Mutational analysis of a nanobody designed against a TusA family sulfurtransferase

The target was a TusA family sulfurtransferase from Desulfobacterales, represented by a sequence that may cover only one domain: MSSNSKLDLTGVISPLCLLKCKSVLTGMKSGHVLEVLLQDSGVVEKLVKIIERSQDQVMESKMEKDLYRICIKKGSKT

Its binding site centred on a helix running from P15 to G27, flanked by loop residues I13 and M28 and by a strand carrying S5, K6 and L7.

The starting binder was a 122-residue nanobody: QVQLVESGGGVVQAGGSLRLSCAASGSNFSGSVAAWYRQAPGNVRRLVAAILPDGDQINYEDSVRGRFTISRDNAENTVSLQMNSLKPEDTAIYYCNVWRYVLSRGEGYDSWGQGTQVTVSS

In silico complex, binder last:
């Protein structure tokens, strides 16, 4: 079973969500996947835009029962 | 585990300055997100400022932007809040917070100080 790193940011205020996600991604190895749980659609929109401008990749973005699950693959730099 | 000890609170006149300090003990402070929160009487605890592990990205509450400065010293395991141009509405208990994500466990961990009182008199 591939093991994704998980980051539950439900209950975390908007500015911290982005900061915490960035801090975790910075420490991850290339090819690894981070699964992020969020409750705020505005934060999800900002996060996706940030990732799309980076070398990382959004693999999945789903909403279930008022929770958002965003899977981000850490990119490679050559 | 990170243990946090706050200092620097006190009573100051409006327009004055205070510097809060938070000493962290334990491993891995340099990999943490550090923050200051405050709680005024009758209100919820609110974020004041947060700083990334390398100090490269900082977030401030709008009401303190330009007056407060968060900084960290990873060699000394400290996070500080320089508070200038203090106003009576800055009166609150100020709390130090450190959040660290442990990749091997897939979990984030919060540590909190006990708080330090800041009182700004007119």
């Amino acid at each position: 079973m591939s093991s994704n790193s998980k980051l539950d940011l439900t209950g975390v205020i908007s500015p911290l969500c982005l900061l915490k996600c960035k801090s975790v991604l910075t420490g991850m190895k290339s090819g690894h996947v981070l699964e992020v749980l969020l409750q705020d659609s505005g934060v999800v929109e900002k996060l996706v835009k940030i990732i799309e401008r980076s070398q990382d990749q959004v693999m999945e973005s789903k909403m279930e029962k008022d929770l958002y699950r965003i899977c981000i693959k850490k990119g490679s730099k050559t | 585990q990170v243990q946090l000890v706050e200092s620097g609170g006190g009573v100051v006149q409006a327009g004055g300055s205070l510097r809060l300090s938070c000493a962290a003990s334990g491993s891995n402070f340099s990999g943490s997100v550090a923050a200051w929160y405050r709680q005024a009487p009758g209100n919820v605890r609110r974020l004041v400022a947060a700083i990334l592990p390398d100090g490269d990205q900082i977030n401030y509450e709008d009401s303190v932007r330009g007056r407060f400065t968060i900084s960290r010293d990873n060699a000394e395991n400290t996070v500080s809040l320089q508070m200038n141009s203090l106003k009576p509405e800055d009166t609150a208990i100020y709390y130090c917070n450190v959040w660290r994500y442990v990749l091997s466990r897939g979990e984030g961990y919060d540590s909190w100080g006990q708080g330090t009182q800041v009182t700004v008199s007119s």

Residues were numbered sequentially along each chain, not by an antibody scheme. All structures were predicted, and every binding outcome was computed from them rather than measured. Each variant was built on and compared with the incumbent, the best design up to that point.

The first variant, W99Y/D110Q, altered CDR3, where W99 lay against target L7, K20 and V24, and D110 grazed K20. When these mutations were introduced, predicted binding weakened greatly. The complex could not be modelled reliably. Tyrosine may have covered the nonpolar patch less well than tryptophan, although the two mutations were not separated.

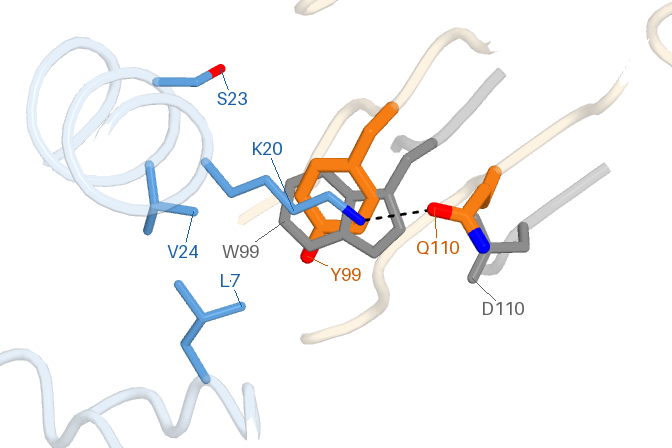
W99Y/D110Q near target L7, K20, S23 and V24, with old side chains gray, new ones orange and target residues blue. These views use one predicted model apiece and draw its polar contacts as dashes; the text counts only contacts that most of the models share.

L103G removed a CDR3 side chain that lightly touched target S5, G27 and M28. Introduced into the incumbent, it produced essentially no change in predicted binding and was not kept. Glycine made no lasting contact, suggesting that the leucine had contributed little.

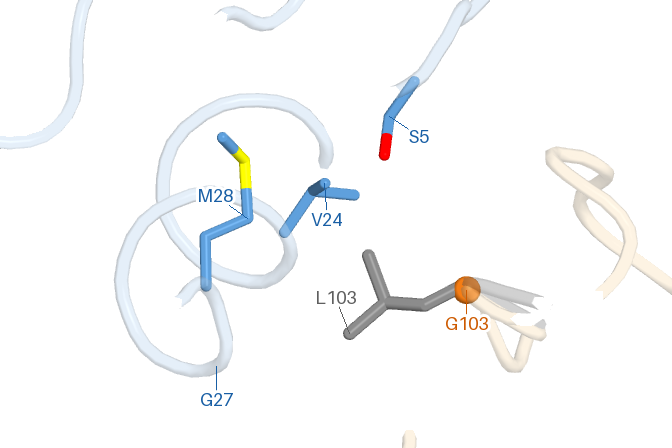
L103G beside target S5, V24, G27 and M28.

N59D/D110W changed N59 in CDR2, which brushed target P15 and L19, and D110 at the edge of target K20. In this variant, predicted recognition of the target was poorer. D59 settled against P15 and binder L103 against target M28, while W110 found no steady partner. These contacts did not explain the loss.

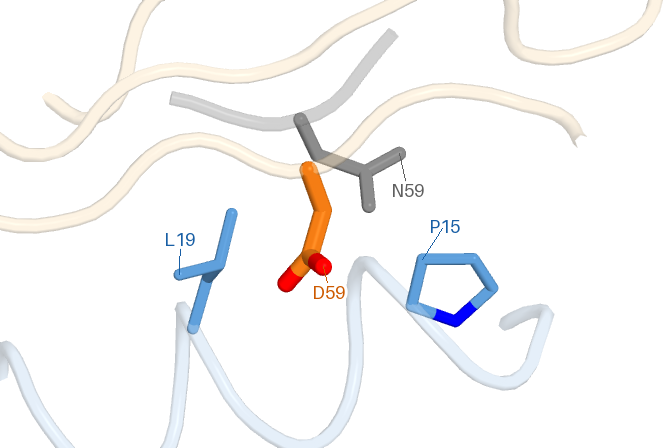
N59D beside target P15 and L19.

W99N/L103F replaced both the tryptophan over target L7, K20 and V24 and the leucine near S5, G27 and M28. The pair was expected to weaken binding severely. No dependable binding geometry emerged, plausibly because a small polar amide could not replace the broad indole surface at position 99.

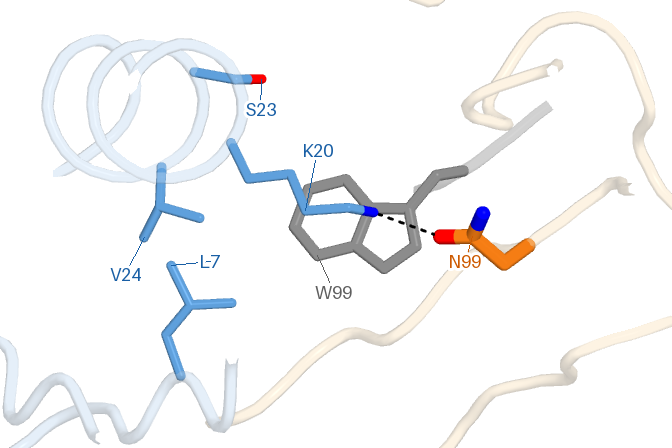
W99N with target L7, K20, S23 and V24.

A50Y/L52I lay in CDR2, where A50 skimmed target L16 and L19, and L52 rested on L19 and K22. The computed outcome was a large loss of binding. The binder could not be placed with confidence. Either the added ring or the branching of isoleucine near the backbone may have crowded the target helix.

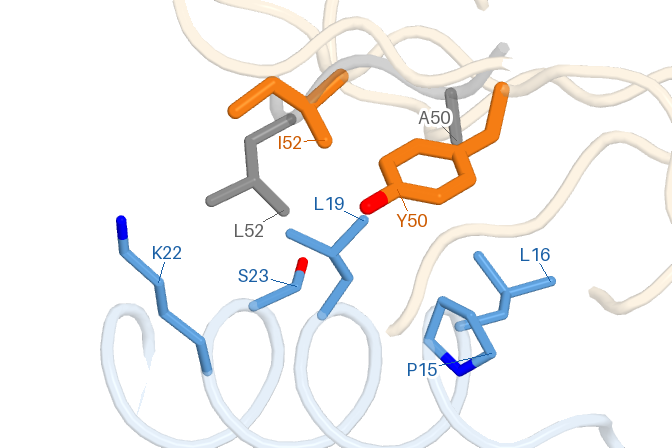
A50Y/L52I facing target P15, L16, L19, K22 and S23.

L52Y was examined alone, exchanging the leucine on target L19 and K22 for an aromatic residue. Its consequence was far worse predicted binding. With no reliable complex to inspect, the likeliest explanation was that tyrosine was too bulky to fit comfortably against the helix.

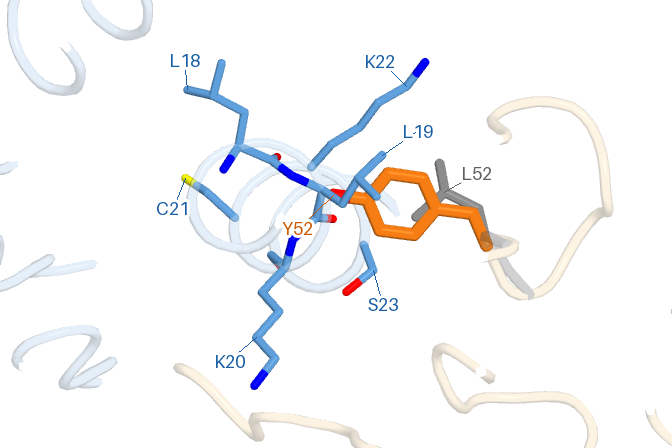
L52Y overlaid on the earlier design's pose, with target L18 through S23.

Y101R replaced a CDR3 tyrosine that contacted target K6, L7 and V24 and hydrogen-bonded to the K6 backbone. With arginine introduced, modelled binding weakened. R101 only grazed V24, and new contacts from binder L103 to target S5 and V24 did not compensate. A flexible, charged side chain apparently could not reproduce the ring's packing and hydrogen bond.

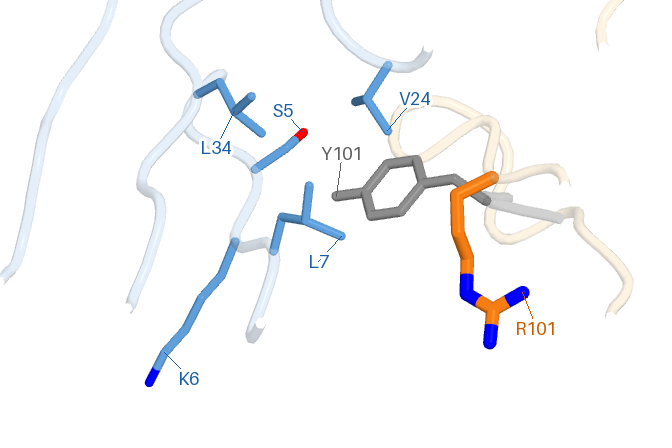
Y101R near target S5, K6, L7 and V24.

W99F/Y101M changed both aromatics that shared target L7 and V24, with W99 also reaching K20 and Y101 bonding to the K6 backbone. Introduced into the incumbent, the pair produced a steep predicted loss. No trustworthy complex was obtained, consistent with a need for large rings here, although neither mutation could be blamed alone.

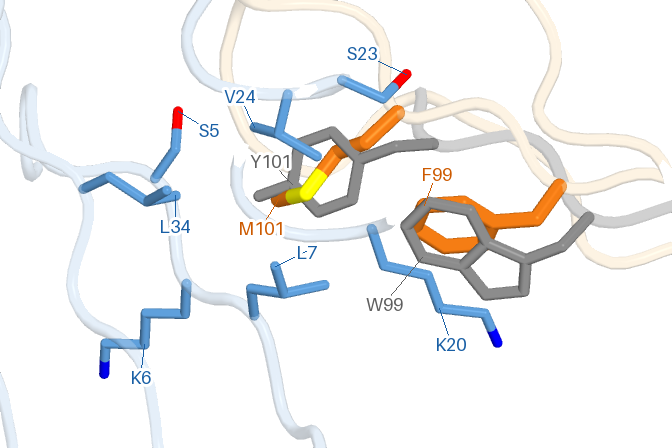
W99F/Y101M with target S5, K6, L7, K20, S23 and V24.

L103F, by itself, enlarged the leucine that skirted target S5, G27 and M28. In this variant, predicted recognition was better, and it became the incumbent. F103 packed against target V24, G27 and M28. The ring probably reached the shallow surface left by G27, which has no side chain. This result also pointed to W99N as the source of the loss in W99N/L103F.

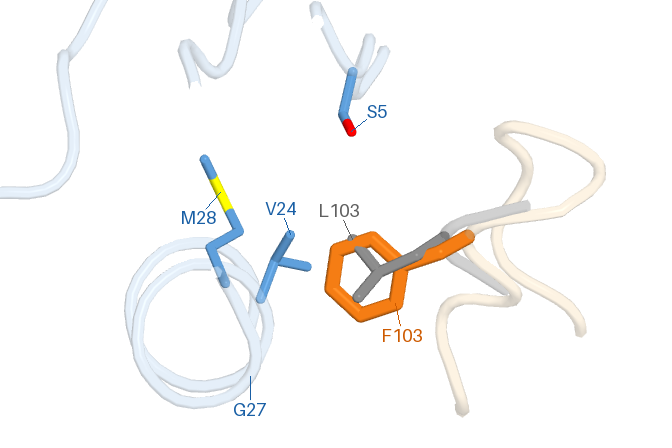
L103F beside target S5, V24, G27 and M28.

W99A/F103W truncated the tryptophan on target L7, K20 and V24 and enlarged the new phenylalanine on V24, G27 and M28. The prediction was that binding weakened sharply. No reliable arrangement was found, so a tryptophan at 103 apparently could not make up for the one removed at 99.

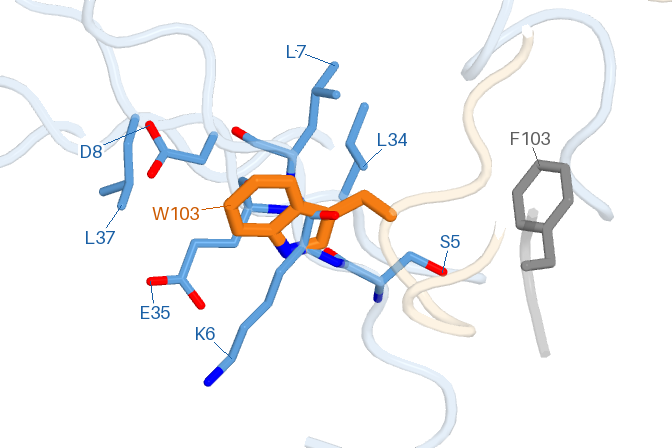
F103W overlaid on the earlier design's pose, with target S5 through D8, L34, E35 and L37.

A50S/Y101L altered the alanine bordering target L16 and L19 and the tyrosine covering S5, K6, L7 and V24. The outcome was a large drop in computed binding. The binder's placement became uncertain. Leucine lacks both the ring and the hydroxyl of tyrosine, a likely cause, though a polar serine beside two target leucines may have contributed.

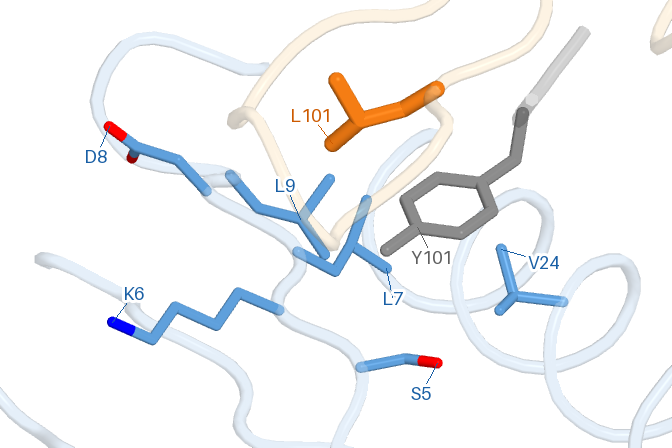
Y101L overlaid on the earlier design's pose, with target S5 through L9 and V24.

Q57H/Y101W changed two hydrogen-bonding residues: Q57 in CDR2, paired with target K22, and Y101, paired with the target K6 backbone. As a consequence, predicted binding worsened. H57 still touched K22 and W101 still covered L7 and V24, but both hydrogen bonds disappeared, as did the packing against S5 and K6. An aromatic ring at 101 may therefore not have been sufficient.

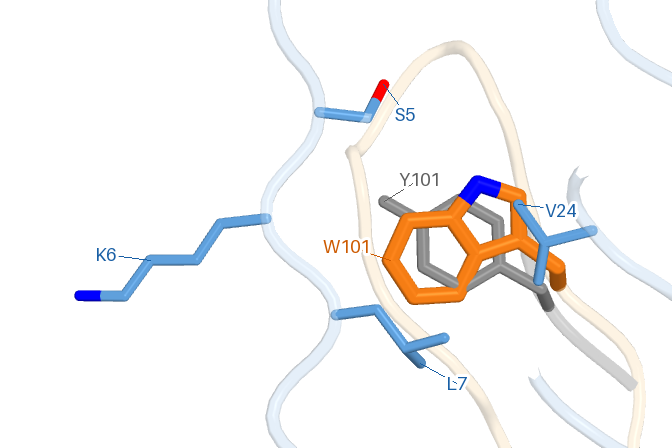
Y101W near target S5, K6, L7 and V24.

D110N neutralized the aspartate at the fringe of target K20. When it was introduced, modelled binding stayed about the same, and the incumbent was retained. N110 kept the same marginal contact, implying that the negative charge mattered little despite the nearby lysine.

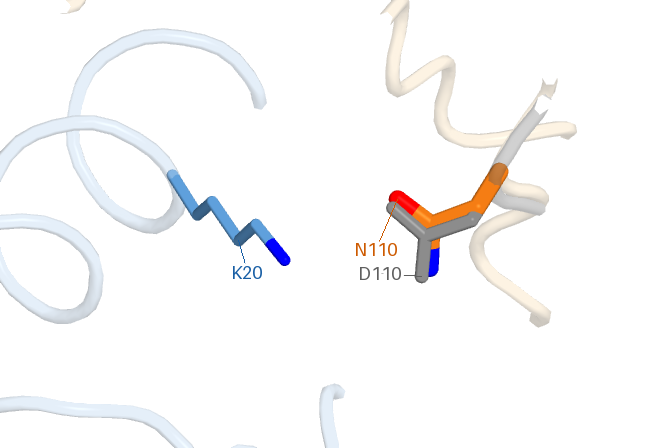
D110N beside target K20.

L52Y/N59L replaced the leucine on target L19 and K22 and the asparagine that now rested on target P15. Introduced into the incumbent, it produced a loss in predicted binding. Y52 contacted L19, K22 and S23 and hydrogen-bonded to the K22 backbone and T26, while L59 met P15 and L16. Binder V33 gained contact with target L19, but framework L47 lost its hold on L16. The tyrosine may have been accommodated only by shifting the binder, so the added contacts brought no net benefit.

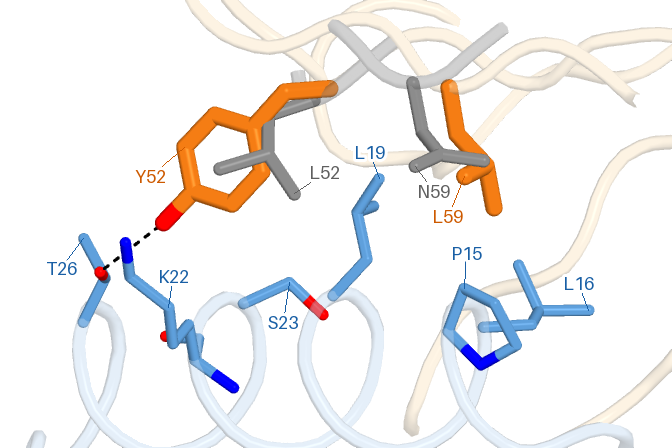
L52Y/N59L along target P15, L16, L19, K22, S23 and T26.

L52S/V102S shortened the same leucine on target L19 and K22 and replaced a CDR3 valine that had no persistent contact. In this variant, computed recognition was better, and both mutations were carried forward. S52 only brushed L19 and K22, and S102 stayed off the target. In CDR1, however, the G31 backbone gained a hydrogen bond to target S23, and V33 packed against L19 and K20. A smaller residue at 52 may have let CDR1 approach the helix, although an effect of V102S could not be excluded.

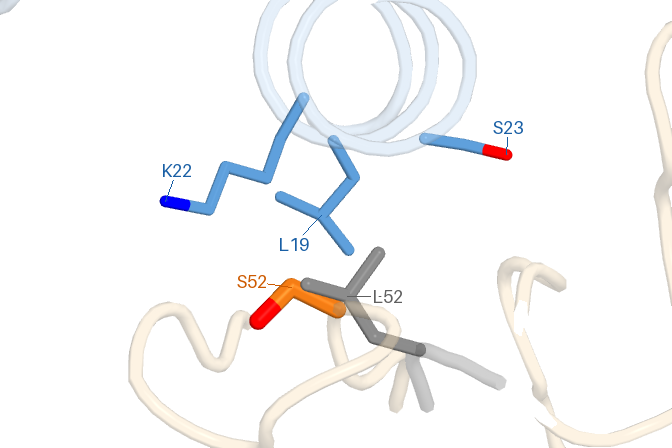
L52S facing target L19, K22 and S23.

F29I/Q57L changed a CDR1 phenylalanine without steady target contact and the glutamine that by now lay on target L19. The pair was predicted to strengthen binding and became the incumbent. I29 remained out of contact, whereas L57 spanned target L18, L19 and K22. Leucine plausibly suited the two target leucines and the aliphatic stem of the lysine, but its effect was not isolated from that of F29I.

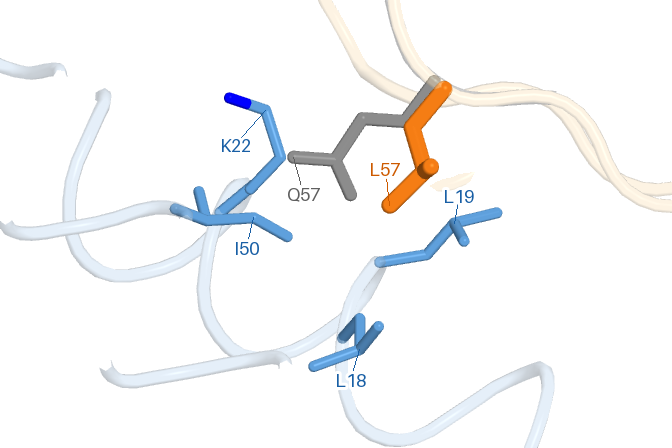
Q57L with target L18, L19, K22 and I50.

N28T/E107R altered a CDR1 and a CDR3 residue, neither of which consistently touched the target. The outcome was no real change in predicted binding, and the pair was not adopted. Both new side chains also stayed clear, which probably explained the tolerance of a charge reversal. Binder L57 lost contact with target L18 at no evident cost.

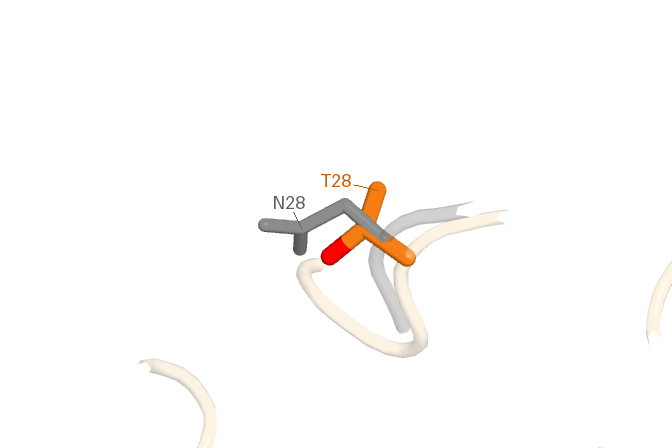
N28T, with no target residue close enough to be drawn.

A34L enlarged another CDR1 residue that had no regular contact with the target. Modelled binding held, and the incumbent was unchanged. The leucine did not engage the target either, so its extra nonpolar surface presumably added nothing to the interface.

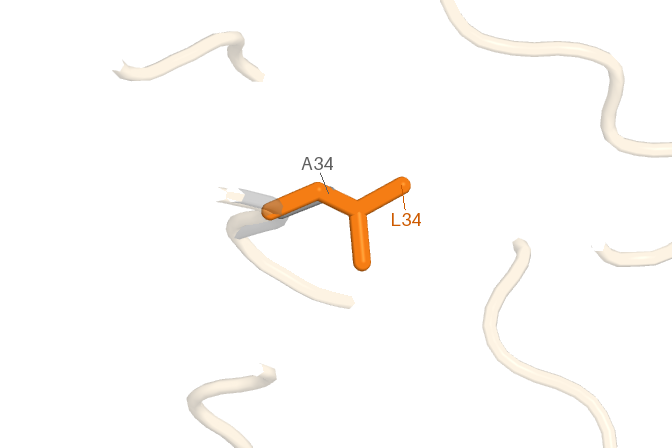
Binder mutation A34L, with no target residue within drawing distance.

S32Y/Y101F changed a CDR1 serine that grazed target S23 and the tyrosine that covered target S5, K6, L7 and V24 and bonded to the K6 backbone. With both introduced, predicted binding weakened greatly. F101 kept the packing but lost the hydrogen bond, and Y32 made no stable contact. Target S23 lost its bond to binder G31 and its contact with W99, although binder N59 gained a hydrogen bond to the target P15 backbone. The missing hydroxyl, a displaced CDR1 or both could have been responsible.

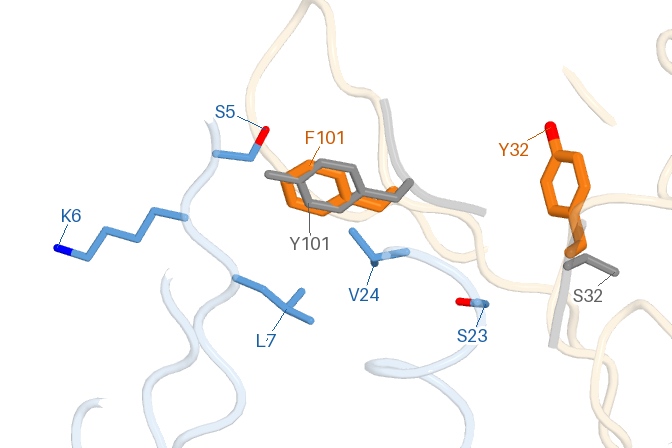
S32Y/Y101F with target S5, K6, L7, S23 and V24.

The best design overall carried F29I/L52S/Q57L/V102S/L103F. It was predicted to bind far better than the starting nanobody, with a confidently modelled interface. Its sequence was: QVQLVESGGGVVQAGGSLRLSCAASGSNISGSVAAWYRQAPGNVRRLVAAISPDGDLINYEDSVRGRFTISRDNAENTVSLQMNSLKPEDTAIYYCNVWRYSFSRGEGYDSWGQGTQVTVSS

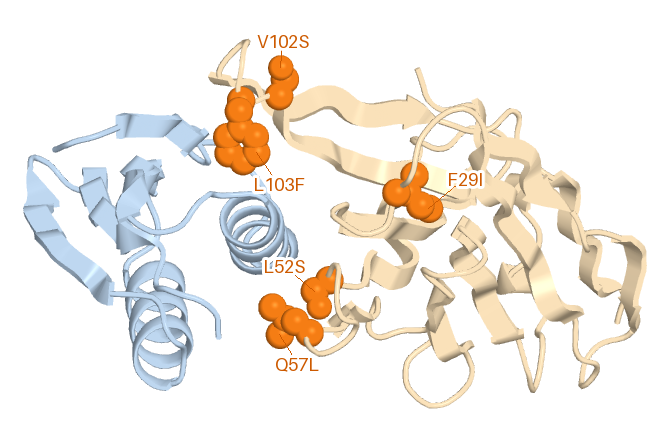
The final complex, with the target pale blue, the binder pale orange and side chains that differ from the start as orange spheres.

Taken together, the predictions favored an aromatic cluster in CDR3 around target V24. Tryptophan at binder position 99 bridged target L7 and helix residues K20, S23 and V24. Tyrosine at 101 lay along the strand and hydrogen-bonded to the K6 backbone, and phenylalanine at 103 covered V24, G27 and M28. Along the helix, the favored binder had a small serine at 52 and a leucine at 57 against target L18, L19 and K22, although each arrived with a second mutation. The interface was completed by the binder's G31 backbone and P53 at target S23, V33 on L19 and K20, L47 on I13 and L16, N59 on P15, and a salt bridge from D56 to K22.

The predictions disfavored every variant that replaced W99 or Y101, even with another aromatic residue. Tyrosine at 52 was also unfavorable, as were the paired mutations that placed it at 32 or 50. Peripheral binder changes such as N28T/E107R, A34L and D110N offered no predicted advantage.